The binder covers a largely hydrophobic patch on ABC-three component system middle component 6, from Bacillota, where aromatic and aliphatic side chains from two helical stretches meet, with charged residues at the rim.

Target sequence: MIINIDREPKYSLYYIGGIILELLNKNHKISIENLYKNVKVMIDENLHIDFLYYSLDWLYILSLIKVNENKVMLC

Starting binder, 86 residues: EEKERIIEILEKLLEIIKEKMKELFGDDDEDEFNELFGYILGGDIDKAFSFAQKKFPGNREAMIKFLKLAIAFWDARNFFNEIKSQ

Folding the sequences together gives this model.
Amino acid sequence: MIINIDREPKYSLYYIGGIILELLNKNHKISIENLYKNVKVMIDENLHIDFLYYSLDWLYILSLIKVNENKVMLC
Amino acid sequence: EEKERIIEILEKLLEIIKEKMKELFGDDDEDEFNELFGYILGGDIDKAFSFAQKKFPGNREAMIKFLKLAIAFWDARNFFNEIKSQ
Repeated sequence: MIINIDREPKYSLYYIGGIILELLNKNHKISIENLYKNVKVMIDENLHIDFLYYSLDWLYILSLIKVNENKVMLC
Repeated sequence: EEKERIIEILEKLLEIIKEKMKELFGDDDEDEFNELFGYILGGDIDKAFSFAQKKFPGNREAMIKFLKLAIAFWDARNFFNEIKSQ
């Protein structure tokens, strides 16, 4: 359901990225597992983890986050 | 309330994406960017890769980062257009 472009902006990788950044503003250092749990609560309990990885990937390319030992941190 | 805070973050994120795209594309006009979008939208992965290879010859990692960022920027533009139309 989530890739339907005219229906659910909540599955936009851009929107998910914004949520990740908001969560990191509150908790400077979050494990990938806990980040995924929080993102699902805010978006959709059925959100596939690939959406999280895709969002993290391009946030990393933007130099907005870094990942070390399964922990995600703001740069 | 919480939507407003996320919208503020998204607006800042869009500006960051634009700045990074300018860094990677240089001062190239929007026509090159739209050409790449055409390949991505049409599912023409070979042409999208060939376009990225011209930008970063011999640098596979930079090419992949460029393509991922272009897809993220396209996604952000679509998201932003959907919000405006509501």

The binder's helix 1 lies across target Y14, Y15, G18, L21, W58 and L62, while its helix 4 runs from target I61 past W58 to S12 and P9. All structures and binding effects described here come from prediction rather than experiment. Each variant is made from the current lead, initially the starting design, and compared with it.

## L10Y

L10Y in the binder ranks lower than the starting design. The leucine rests against target Y14 and Y15 and makes a backbone hydrogen bond with Y14. The variant cannot be placed reliably, so its contacts are unknown, but a rigid phenol ring may be too bulky beside those tyrosines.

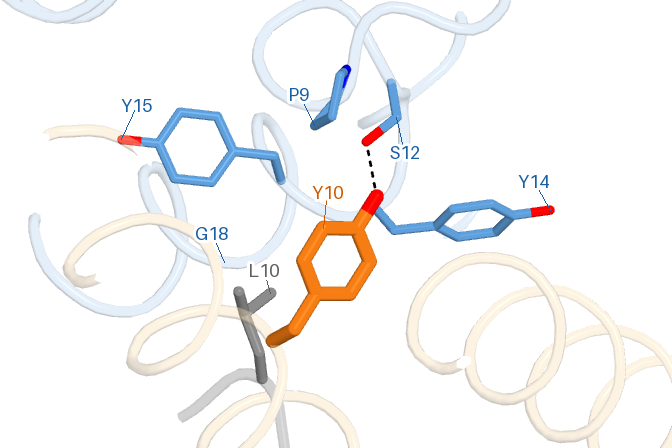
L10Y near target Y14 and Y15, with the old side chain in gray, the new one in orange and target residues in blue. Throughout, dashed lines are the polar contacts of just the one model drawn; the text follows the consensus of the predictions, so the two can differ.

## L13A

L13A gives a predicted loss. Binder L13 sits in the middle of the patch, reaching target Y14, L21, W58 and L59. The alanine variant has no dependable binding mode; presumably a methyl group leaves much of this hydrophobic hollow unfilled.

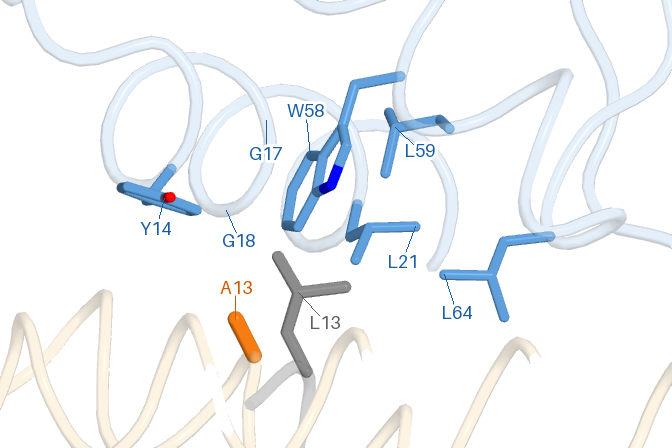
L13A with target Y14, L21, W58 and L59.

## A72P

With A72P, the design ranks lower and its placement becomes uncertain. Binder A72 lies within helix 4, against target W58. Proline lacks the amide hydrogen needed for helical hydrogen bonding, so a distorted helix is a likely cause.

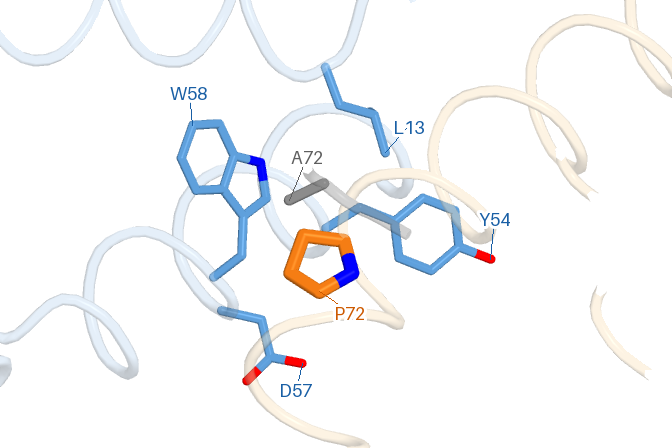
A72P laid onto the earlier design's pose, near target Y54, D57 and W58.

## A72N

A72N leaves the ranking essentially unchanged. The asparagine touches target W58 as the alanine does. Elsewhere, binder L13 loses contact with target L59, and binder R5 comes close to the similarly charged target K26. The position appears to tolerate a small polar group, and the lead keeps its alanine.

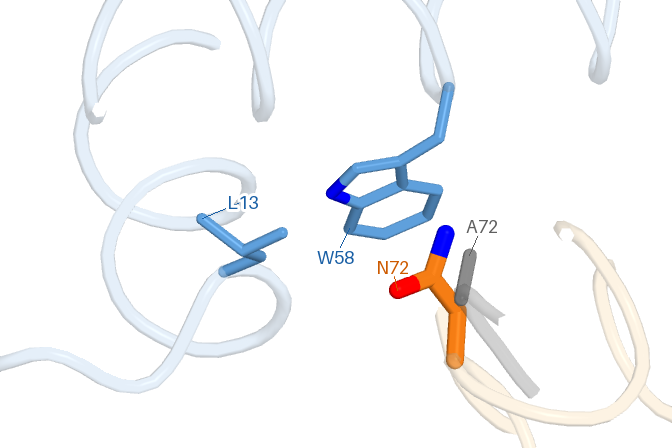
A72N beside target L13 and W58.

## A72F

A72F ranks about level with the current lead. The ring retains contact with target W58 and also reaches target L13, yet the added surface brings no predicted gain, and the substitution is not kept. With both asparagine and phenylalanine accepted, proline's problem probably lies in the backbone.

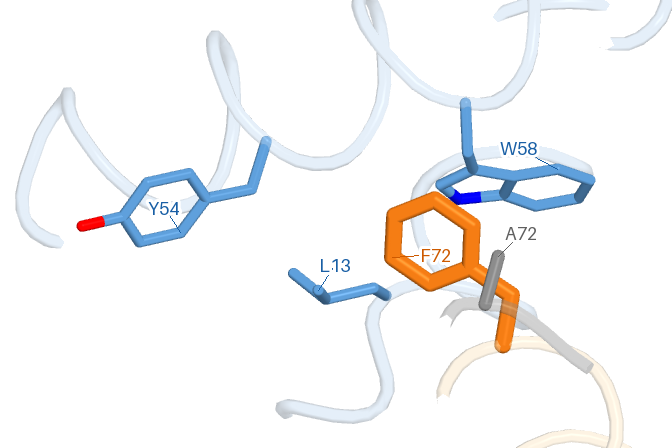
A72F with target L13, Y54 and W58.

## I17R

I17R produces a large predicted loss. Binder I17 nestles among target Y14, W58 and L62, a nonpolar setting suited to isoleucine. No trustworthy pose emerges for the arginine variant, plausibly because its charge would be partly buried without an acidic partner.

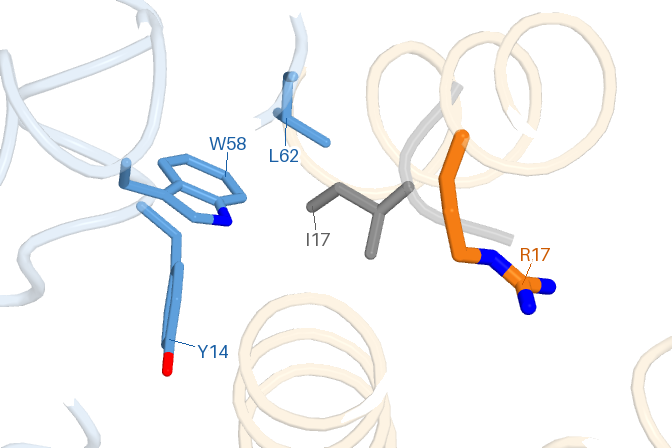
I17R among target Y14, W58 and L62.

## L13W

The binder substitution L13W ranks lower. The leucine's contacts with target Y14, L21, W58 and L59 give way to an arrangement too uncertain to interpret. Since alanine also ranks lower, this hollow seems to select for size and shape, with an indole probably more than it can hold.

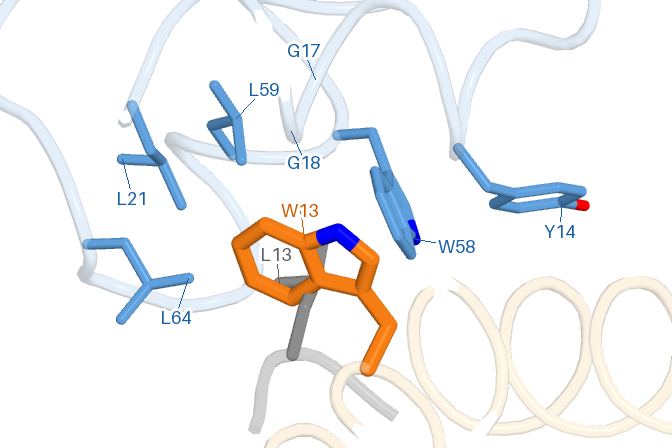
L13W with target Y14, G18, L21, W58 and L59.

## A76K

A76K ranks far below the current lead. Binder A76 faces target Y14 at close range, and with lysine the complex is no longer well defined. A long, charged side chain probably finds neither room nor adequate solvation where a methyl group meets the tyrosine.

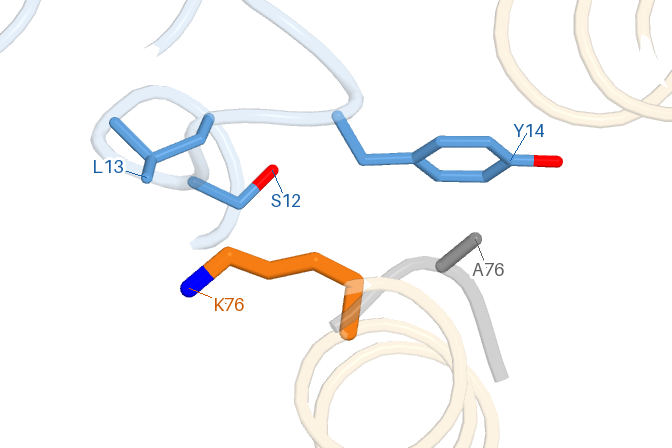
A76K facing target S12, L13 and Y14.

## K68E

For K68E, the result is a predicted loss. Binder K68 forms a salt bridge with target D57 and leans against target I61. Glutamate would replace that attraction with repulsion between two acids, a reasonable explanation, although the variant's pose is too doubtful to confirm it.

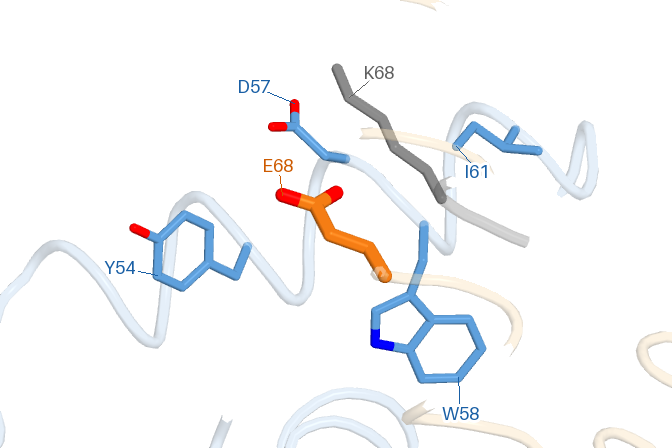
K68E near target D57, W58 and I61.

## L13H

A large predicted loss follows from L13H in the binder. The model gives no firm placement, but histidine would bring polar ring nitrogens into the space the leucine fills between target Y14, L21, W58 and L59. Taken with alanine and tryptophan, this suggests a preference for a medium-sized aliphatic side chain.

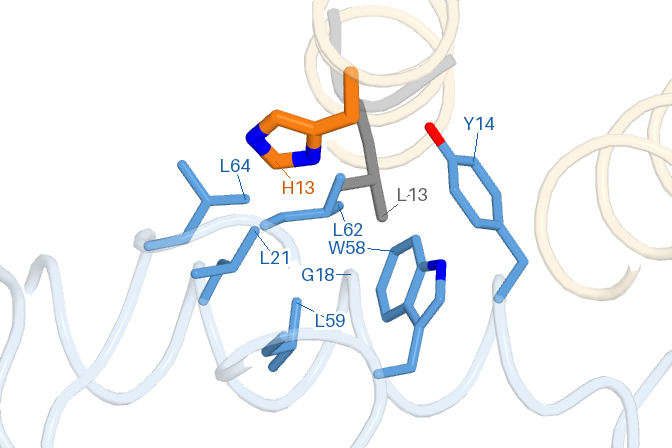
L13H surrounded by target Y14, L21, W58, L59 and L62.

## I9L

I9L ranks lower, although it only moves a branch in the side chain. Binder I9 lies over target G18, L21 and E22, and the leucine variant does not settle into a clear pose. Glycine lets a partner approach close to the target's backbone, so the fit here may be sensitive to where the bulk sits.

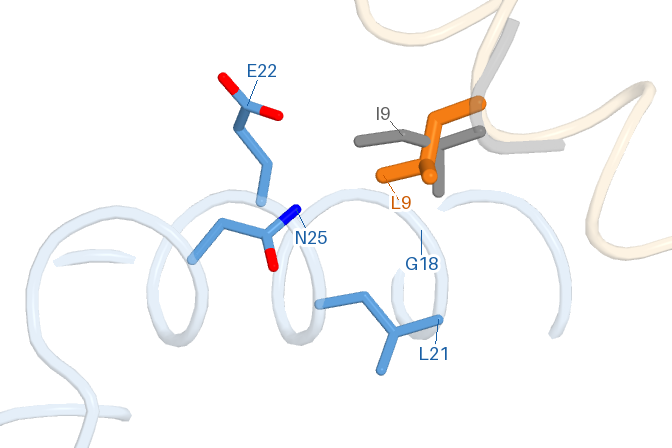
I9L over target G18, L21, E22 and N25.

## F79Q

F79Q brings a predicted loss. The ring of binder F79 spreads across target P9, S12, Y14 and Y15, and proline and tyrosine are both good partners for an aromatic face. The variant's contacts are unresolved, but a flexible, polar glutamine is unlikely to cover that surface as well.

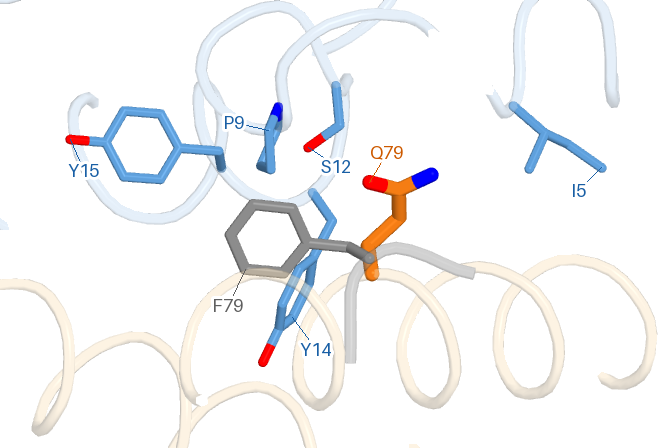
F79Q with target P9, S12, Y14 and Y15.

## A76Q

A76Q ranks much lower. As with lysine, the alanine's snug contact with target Y14 is exchanged for a complex that cannot be modelled with assurance. Glutamine is neutral, so charge alone would not account for both results; the position more likely rejects length, polarity or both.

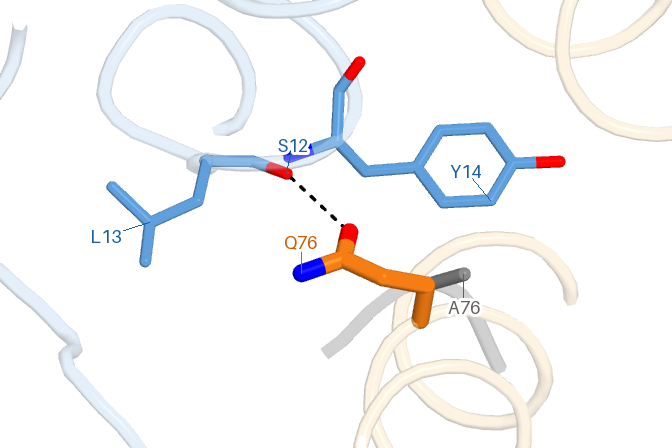
A76Q next to target S12, L13 and Y14.

## I9A

I9A delivers a large predicted gain and becomes the current lead. The binder shifts on the target: whereas I9 touches target G18, L21 and E22, A9 meets target Y15. Binder I6 now reaches target P9 and K10, and binder K12 takes over from R5 as the salt-bridge partner of target E22. The backbone hydrogen bond between binder L10 and target Y14 is lost.

A likely reading is that isoleucine and leucine are both too bulky to let helix 1 settle this way. The benefit would then come from reseating the whole helix, which a smaller side chain permits.

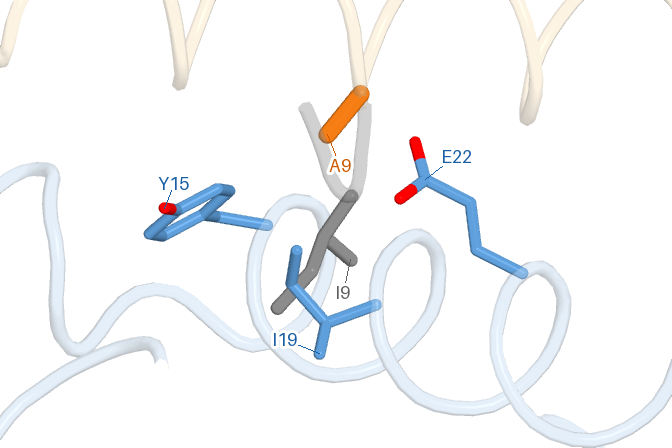
I9A near target Y15, I19 and E22, with the old binder laid onto the new pose.

## F79R

F79R, made on the I9A lead, ranks far lower. In the shifted pose, binder F79 still covers target P9, S12 and Y14, whereas the arginine variant has no credible placement. Both polar replacements give predicted losses, suggesting that this site needs a hydrophobic face that even the flat guanidinium group cannot supply.

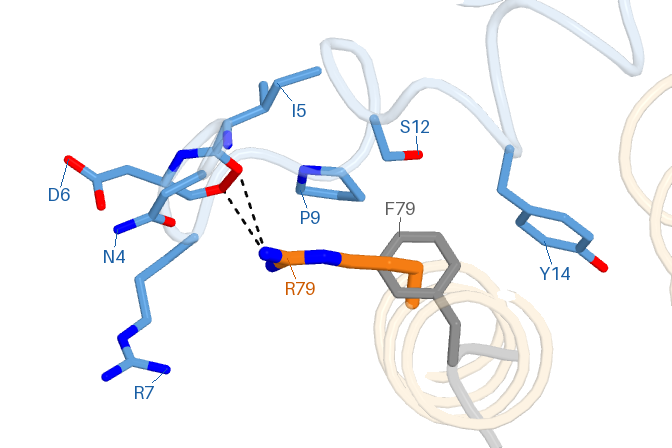
F79R with target I5, P9, S12 and Y14.

## K12F

K12F ranks higher and is carried forward alongside I9A. Binder K12 pairs with target E22; the phenylalanine gives up that salt bridge but lies along target L21, E22 and N25. Binder A9 also gains contact with target G18 and I19. An exposed ion pair often contributes little because water competes for both charges, so broader nonpolar contact and a closer fit at A9 plausibly outweigh it.

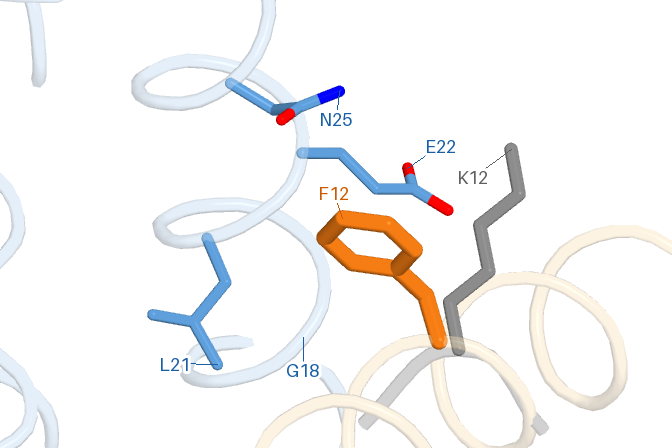
K12F against target G18, L21, E22 and N25.

## L10V

L10V makes no appreciable difference to the ranking. In the current lead, binder L10 touches only target Y14, and valine preserves that contact. A compact aliphatic group seems sufficient, in contrast to the tyrosine tried in the starting design. The leucine stays.

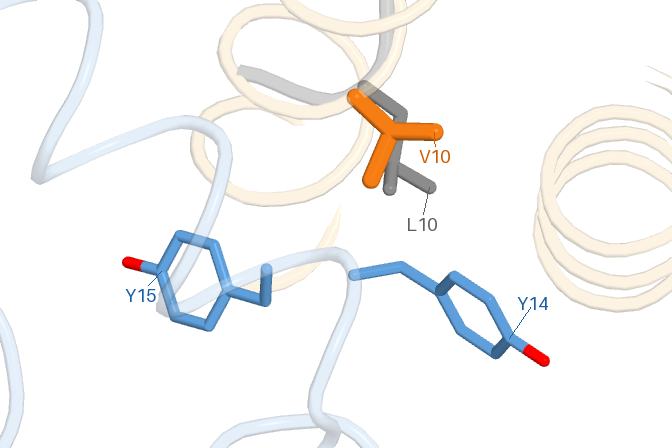
L10V beside target Y14 and Y15.

## I16V

With I16V, predicted binding is about the same. Binder I16 contacts target L21; valine does too and adds target L64, while binder A9 loses touch with target I19. These small adjustments may offset one another, and the lead retains isoleucine.

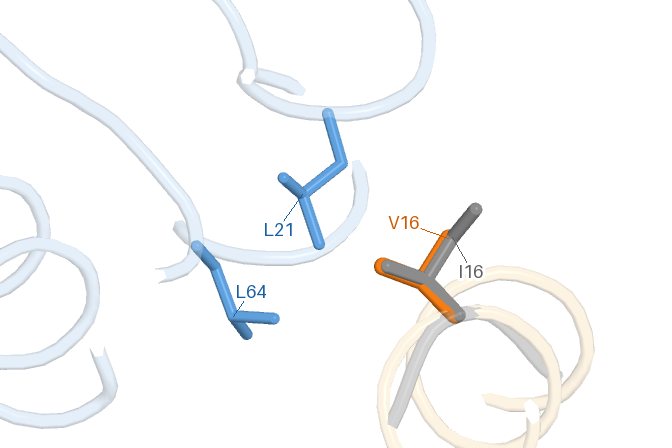
I16V with target L21 and L64.

## E82I

E82I ranks on a par with the current lead and is not adopted. Binder E82 only grazes target I5, and the isoleucine just brushes target D6. With so little contact either way, exchanging an acid for a hydrophobic group probably has little to act on.

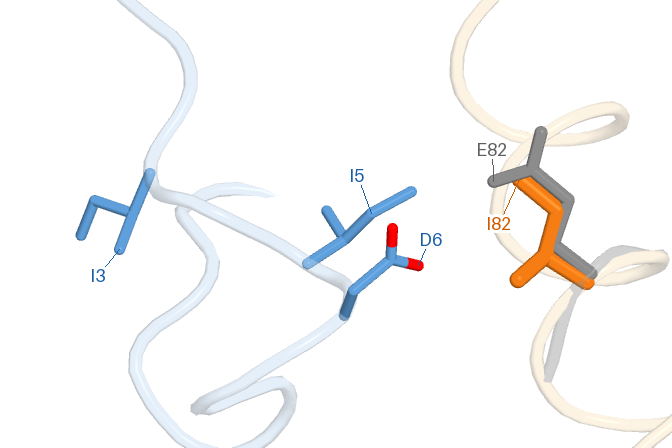
E82I near target I3, I5 and D6.

## The resulting design

The best design is I9A/K12F, which ranks far higher than the start and has a confidently predicted interface.

Final sequence: EEKERIIEALEFLLEIIKEKMKELFGDDDEDEFNELFGYILGGDIDKAFSFAQKKFPGNREAMIKFLKLAIAFWDARNFFNEIKSQ

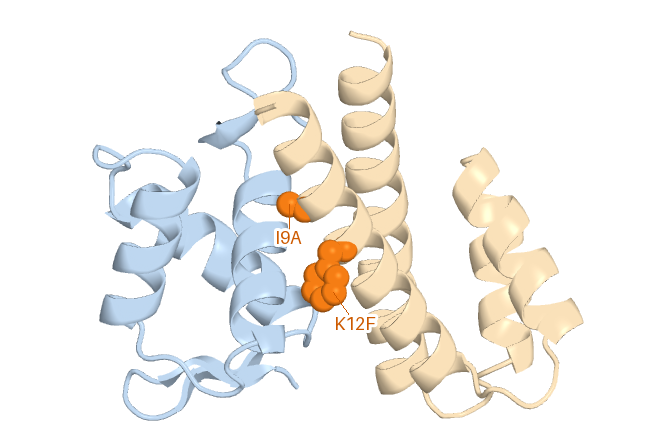
The whole final complex, with the target in pale blue, the binder in pale orange and the side chains that differ from the start as orange spheres.

## What the target favors

The predictions favor a hydrophobic face built around target Y14 and W58. On the binder's helix 1, position 13 does best with leucine, which contacts both; smaller, larger and more polar replacements all rank lower in the starting design. Position 9 favors alanine, close against target Y15, G18 and I19, and in that setting position 12 favors phenylalanine over lysine. Positions 10 and 16 accept valine as well as their original aliphatic residues.

On helix 4, the predictions favor alanine at binder position 76 against target Y14, and phenylalanine at 79 over target I5, P9, S12 and Y14. Binder I6, K20, L69, D75 and I83 also contribute to the final modelled interface, but their preferences are untested. Binder positions 72 and 82 appear more permissive.

The substitutions to avoid, by these predictions, are bulky residues at binder position 9, tyrosine at 10, proline at 72, and long polar or charged side chains at 76 and 79. Arginine at 17 and glutamate at 68 are also disfavored in the starting pose, although neither position contacts the target in the final model, so those lessons may not carry over.